# Binder changes at the interface with a bacterial CinA-like protein

Target, a bacterial CinA-like protein (possibly one domain of it): MNTAPLKNPALSASSGDSGESIQALASLLKNRGLTISVAESCTGGLLASMLTELAGSSAYFVAGVVAYANPAKTAFLGVPPDLIERNGAVSAEVAAAMAEGILRKTGSDLALSITGIAGPDGGTTEKPVGTVYLGLADCNGSSAKLLQLSGSRNNIRILSATSAMEWAIHHLATAPNKLKR

Starting minibinder: DMEYINRVVQKFVKKVLGDRKYTLKERREDGHLLRVFTSKDGEIKINADIYVDGDRLAILLEAIDKAGNRDAFQVRLKLNPAQRQRYLKLLGAN

Predicted starting complex, target first:
Amino acid sequence: MNTAPLKNPALSASSGDSGESIQALASLLKNRGLTISVAESCTGGLLASMLTELAGSSAYFVAGVVAYANPAKTAFLGVPPDLIERNGAVSAEVAAAMAEGILRKTGSDLALSITGIAGPDGGTTEKPVGTVYLGLADCNGSSAKLLQLSGSRNNIRILSATSAMEWAIHHLATAPNKLKR
Amino acid sequence: DMEYINRVVQKFVKKVLGDRKYTLKERREDGHLLRVFTSKDGEIKINADIYVDGDRLAILLEAIDKAGNRDAFQVRLKLNPAQRQRYLKLLGAN
Repeated sequence: MNTAPLKNPALSASSGDSGESIQALASLLKNRGLTISVAESCTGGLLASMLTELAGSSAYFVAGVVAYANPAKTAFLGVPPDLIERNGAVSAEVAAAMAEGILRKTGSDLALSITGIAGPDGGTTEKPVGTVYLGLADCNGSSAKLLQLSGSRNNIRILSATSAMEWAIHHLATAPNKLKR
Repeated sequence: DMEYINRVVQKFVKKVLGDRKYTLKERREDGHLLRVFTSKDGEIKINADIYVDGDRLAILLEAIDKAGNRDAFQVRLKLNPAQRQRYLKLLGAN
């Protein structure tokens, strides 16, 4: 039997229940007086939709940008064109740059980004369908991480957005006071 | 300073390798600290690439197994000028 030692690491971080993640993240942001913005590609605005699902979300949600085409990532988020050329749009480097870009444009305390291949087409051997990078940025810099997701296009989009929220929750839990000036 | 780098790298190594034993090869080249972790069962390889990029400390972590599955993590820590100078010196980028 084939065992895949690098199991899909994002699945261990996601509960799959977006309602619990939305409530938890909203509560953390409100309680700490923090704001968030998002930059999305393959999720098409789904993360912004989830973050604004609760009444009163204007207390923490500043803006969302959907930068679907590569030139839009540069135009709206300031992602360098050569970074996209060297690494591809679905990469740790571009995910981090997208998150830094929306953070800079909005002045939010926290930013999340998503770029990936939701399918059913568009994958390669190196970056198959379900390859998604999440970005996260704050005043201390940025991070990016890889998700290797499975399922339908809709499942990949939902898991990407919920995983991004879970990452933000974890990030806030481990770095409580350094996001504000 | 090396303590921060080691914390980030070891968190990823622990996530990927769990309790697997591994070997580590390390070298410095052109301001990059390069580390390669190879699990003793030969199933997993982790590459770490650490360098200063402008005013950021970059830590790039990639893992691949024999089946071609991948994991990756990247940090870009914002540095003030004193931190930048210390990391450049630490990484051999004088």

All structures and binding outcomes here were computed, and none was measured in an assay.

## The target's N-terminal loop and the binder's fifth strand

Round 1 changed arginine 56 to glutamate and asparagine 69 to aspartate. The predicted verdict was strongly detrimental. Binder Arg56 had formed a salt bridge with target Glu100, whereas Glu56 put two negative charges close together. Binder Asn69 had rested against target Leu6, but Asp69 made no lasting contact. Charge repulsion and the lost packing were both plausible causes, and the starting design remained the incumbent.

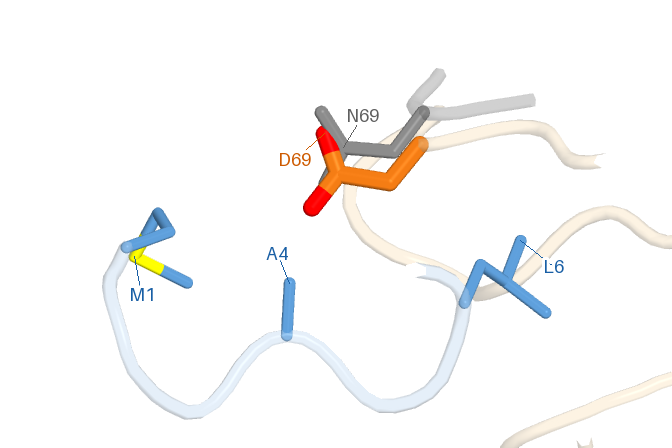
Asparagine 69 to aspartate near target Met1, Ala4 and Leu6, with the old side chain gray, the new one orange and target residues blue. Each close-up shows one of several predicted models, with close polar atoms joined by dashes; the text follows the consensus of the predictions, so the two can differ.

Round 2 changed arginine 70 to phenylalanine and leucine 77 to valine. This form was predicted to grip the target far less tightly. Binder Arg70 had brushed target Leu6, Glu126, Tyr133, Leu146 and Gln148, and binder Leu77 had grazed target Asn140. The variant could not be placed reliably on the target, so no new contacts were available to explain the loss.

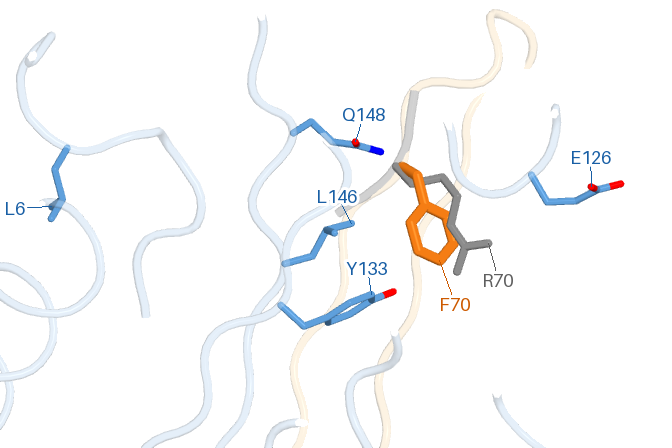
Arginine 70 to phenylalanine, with target Leu6, Glu126, Tyr133, Leu146 and Gln148.

Round 3 changed aspartate 65 to valine and alanine 72 to arginine. The modelled complex was likely looser than the incumbent's. Binder Asp65 had packed against target Pro5 and Leu6 and hydrogen-bonded to the Leu6 backbone. Valine, whose side chain cannot hydrogen-bond, kept none of this. Binder Arg72 retained the backbone bond to target Leu146 but packed against Tyr133 instead. Binder Leu77 gained contact with target Asn140, while binder Arg56 lost its salt bridge. Either change could have been responsible.

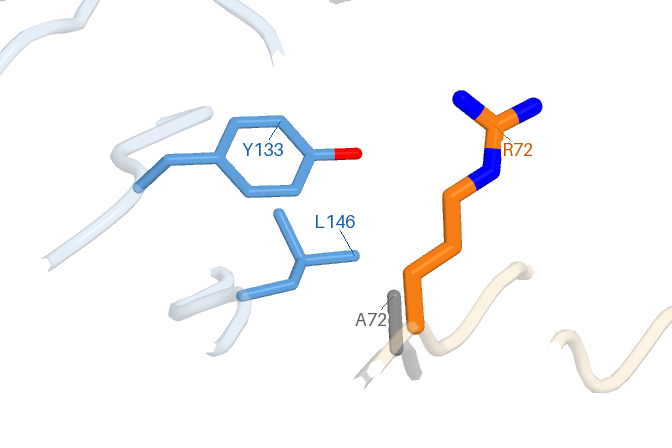
Alanine 72 to arginine, with target Tyr133 and Leu146.

Round 4 changed phenylalanine 73 to glutamate, and the prediction judged it detrimental. The binder's ring had lain across target Ser143 and Lys145, while glutamate reached only Lys145. Binder Gln74 also lost its packing against target Ala92. A broad aromatic face appeared to suit this surface better than a negative charge, despite the neighboring lysine.

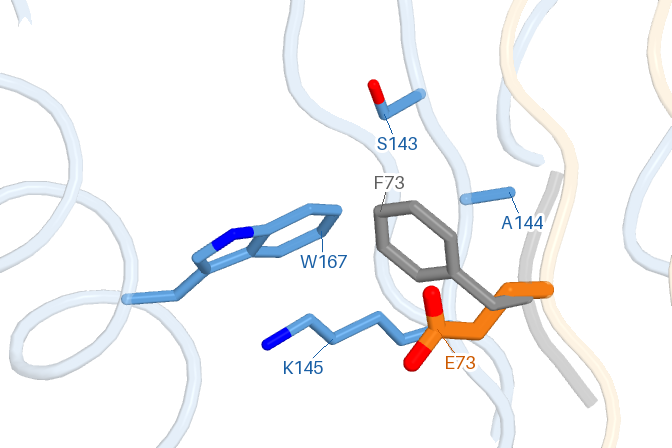
Phenylalanine 73 to glutamate, with target Ser143, Ala144, Lys145 and Trp167.

Round 5 changed arginine 20 to tryptophan and alanine 63 to isoleucine. The binder's predicted grip was much weaker. Its loop residue Arg20 had made no stable target contact, and its Ala63 had only skimmed target Leu6. No dependable binding arrangement emerged for the variant. The added bulk might have disturbed the binder's fold or crowded Leu6, but the contacts could not show this.

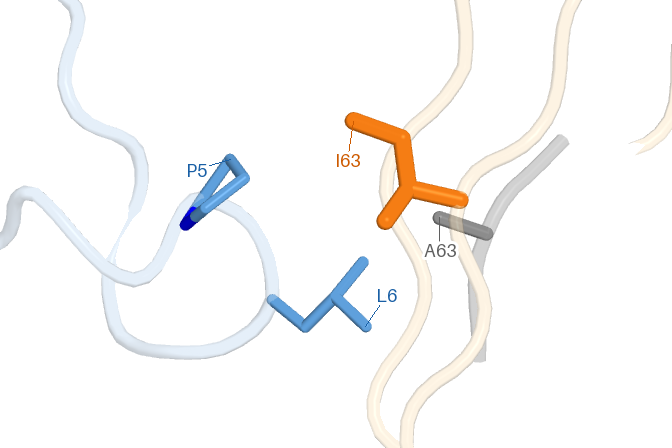
Alanine 63 to isoleucine, with target Pro5 and Leu6.

Round 6 changed isoleucine 64 to lysine. The complex was predicted to be tighter, and this variant became the incumbent. Both side chains at this position on the binder's fourth strand made only glancing contact with target Leu6, so the contacts did not account for the gain.

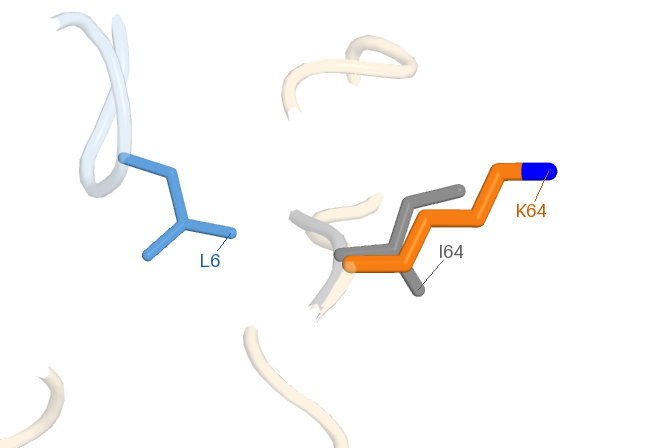
Isoleucine 64 to lysine, with target Leu6.

## The margins of the strand pairing

Round 7 changed leucine 60 to phenylalanine in the Lys64 incumbent. The computed verdict was detrimental. Binder Leu60 had grazed target Glu93, whereas the larger ring packed against target Ala92. Binder Arg76 gained a salt bridge with target Glu100, and binder Arg70 lost a hydrogen bond that it had made to target Tyr133 in the incumbent. The ring may have fitted poorly against the target's helix, despite making more contact.

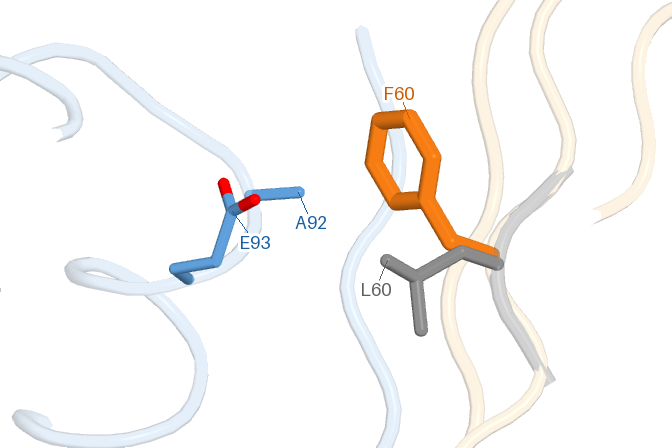
Leucine 60 to phenylalanine, with target Ala92 and Glu93.

Round 8 changed alanine 67 to serine. This form was expected to hold the target about as tightly as the incumbent, which was retained. Neither residue in this binder loop engaged the target consistently, so the added hydroxyl apparently had little to act on.

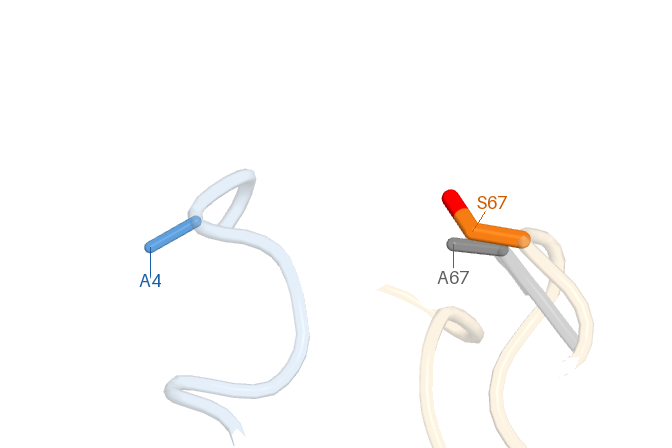
Alanine 67 to serine, with target Ala4.

Round 9 changed lysine 78 to phenylalanine. The modelled complex was likely no different in strength, and the change was not kept. Both binder residues made a backbone hydrogen bond with target Asn140. The ring added packing against target Cys139, Asn140 and Gly141, and binder Ala63 settled against target Leu6. Covering more of this polar loop seemed to offer little.

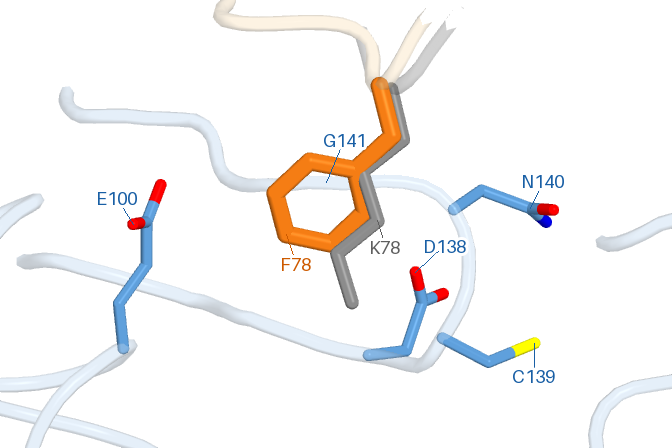
Lysine 78 to phenylalanine, with target Glu100, Asp138, Cys139, Asn140 and Gly141.

Round 10 changed leucine 60 to phenylalanine again, together with asparagine 69 to serine. The pair was predicted to be strongly detrimental. Binder Phe60 met target Ala92 as before, with the same gain at Arg76 and loss at Arg70. Binder residue 69 gave up its packing on target Leu6 for a hydrogen bond between its backbone and target Gln148. The drop exceeded that for Phe60 alone, suggesting that Asn69 mattered, at least in this background.

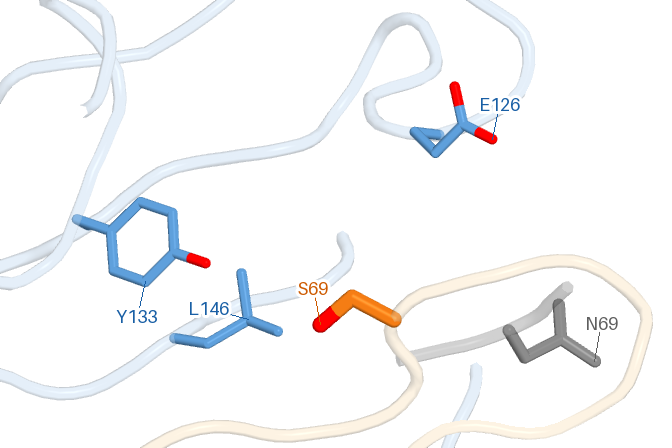
Asparagine 69 to serine, with the old binder overlaid on the new pose near target Glu126, Tyr133 and Leu146.

Round 11 changed valine 75 to serine. The predicted grip was essentially unaltered, and the incumbent stood. Both binder residues only brushed target Ser142 and Ser143, and binder Ala63 gained packing against target Leu6. Binder Arg76 again acquired the bridge to target Glu100 while binder Arg70 lost its bond to target Tyr133. That exchange alone was therefore unlikely to explain the cost of Phe60.

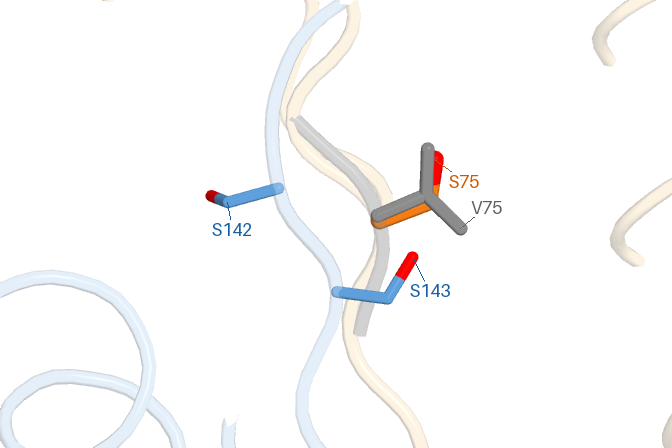
Valine 75 to serine, with target Ser142 and Ser143.

## The paired strand and the flanking target helices

Round 12 changed valine 16 to isoleucine and glutamine 74 to leucine. The complex was predicted to be far tighter, and both changes entered the incumbent. Binder Ile16, in the first helix, packed against target Leu6 as valine had. Binder Leu74 kept glutamine's packing against target Ala92 and Glu93 and its backbone bond with Ala144. Elsewhere, binder Arg56 gained packing on target Glu100 and binder Ala63 on target Leu6, while binder Phe73 exchanged target Ser143 for Trp167.

Leucine may have suited the alanine-rich patch better than a polar amide, and isoleucine may have covered Leu6 more fully. Neither change was tried alone, so the credit could not be divided.

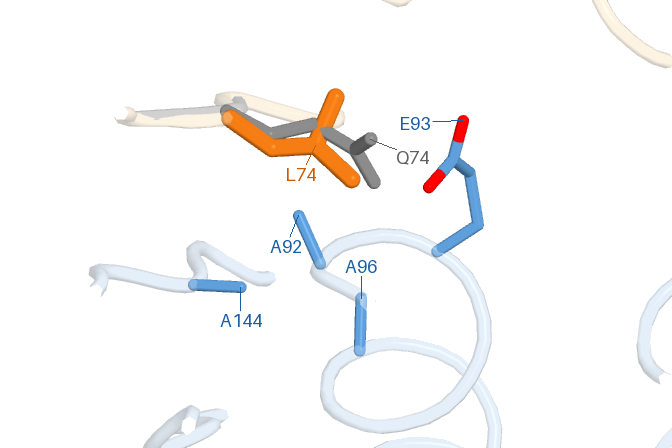
Glutamine 74 to leucine, with target Ala92, Glu93, Ala96 and Ala144.

Round 13 changed aspartate 71 to alanine and leucine 74 to phenylalanine. The computed verdict was strongly detrimental. Binder residue 71 only skimmed target Leu6 and Leu146 in either form. Binder Phe74 kept leucine's contacts and added packing against target Ala96 and Ala144. However, binder Arg56 lost packing on target Glu100, binder Asp65 left target Pro5, and binder Phe73 shifted from target Ala144 to Ser143. The ring may have been too bulky, although removing Asp71 could also have contributed.

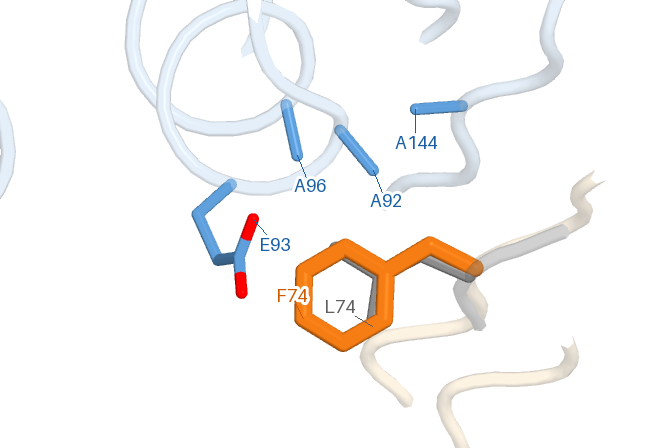
Leucine 74 to phenylalanine, with target Ala92, Glu93, Ala96 and Ala144.

Round 14 changed alanine 72 to valine and phenylalanine 73 to tyrosine. This form was predicted to grip about as tightly as the incumbent and was not adopted. Binder Val72 kept the backbone bond and packing with target Leu146 and also reached Tyr133. Binder Tyr73 stayed on target Lys145 but traded Ala144 and Trp167 for Ser143. These conservative changes were either both tolerated or offset each other.

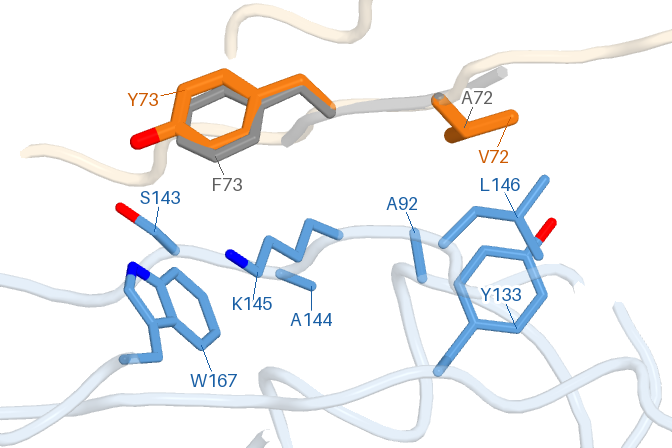
Alanine 72 to valine and phenylalanine 73 to tyrosine, with target residues including Tyr133, Lys145, Leu146 and Trp167.

Round 15 changed arginine 76 to serine. The modelled complex was likely looser than the incumbent's. Binder Ser76 preserved the backbone bond with target Ser142 but could not replace arginine's salt bridge with target Glu100. Packing of binder Arg56 on Glu100 and of binder Asp65 on target Pro5 also disappeared. A long, positive side chain here appeared to help seat the binder.

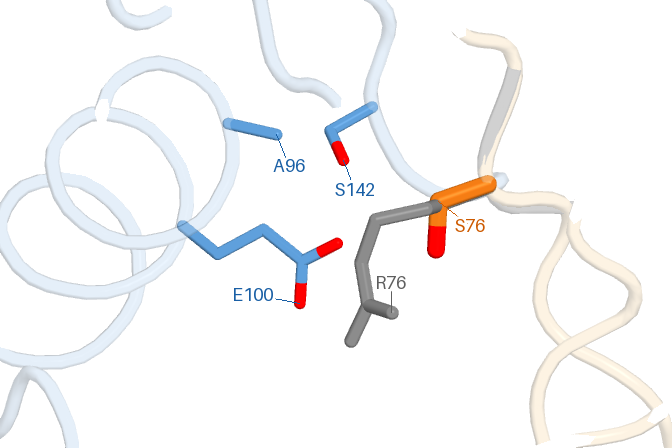
Arginine 76 to serine, with target Ala96, Glu100 and Ser142.

## The interface as a whole

The best design came from round 12 and carried valine 16 to isoleucine, isoleucine 64 to lysine and glutamine 74 to leucine. It was predicted to bind far better than the starting design, with a confidently modelled interface.

Final minibinder: DMEYINRVVQKFVKKILGDRKYTLKERREDGHLLRVFTSKDGEIKINADIYVDGDRLAILLEAKDKAGNRDAFLVRLKLNPAQRQRYLKLLGAN

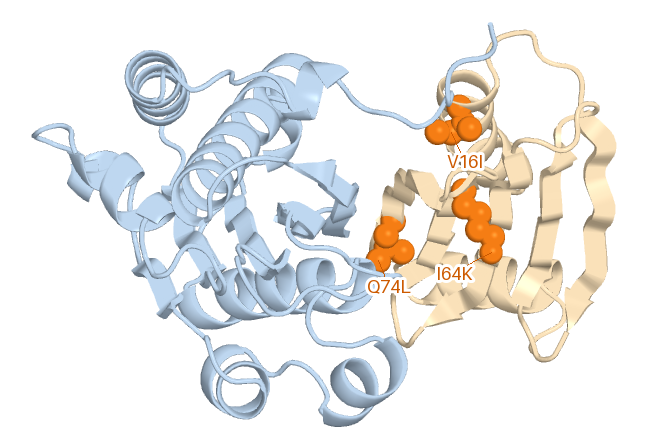
The final complex, with the target pale blue, the binder pale orange and the side chains that differ from the start as orange spheres.

The predictions favored a binder strand paired with the target's backbone, with binder residues 72, 74, 76 and 78 hydrogen-bonded to target Leu146, Ala144, Ser142 and Asn140, respectively. Along that strand, they favored a small nonpolar residue at 72, an aromatic ring at 73 over target Lys145, and a medium-sized aliphatic residue at 74 against target Ala92 and Glu93. Target Glu100 was best met by the binder's positive Arg56 and Arg76. The target's Pro5 and Leu6 were held by the binder's nonpolar Ile16, Ile44 and Ala63 and polar Asp65 and Asn69. Lysine was preferred to isoleucine at binder position 64, for reasons that remained unclear.

The predictions argued against glutamate at binder position 73, phenylalanine at 60 and serine at 76. Evidence from paired changes also cautioned against a negative charge at 56, replacing Asp65, Asn69 or Arg70, and added bulk at 63, 72 or 74. Extra contact alone did not improve predicted binding, as the phenylalanines at 60 and 78 illustrated.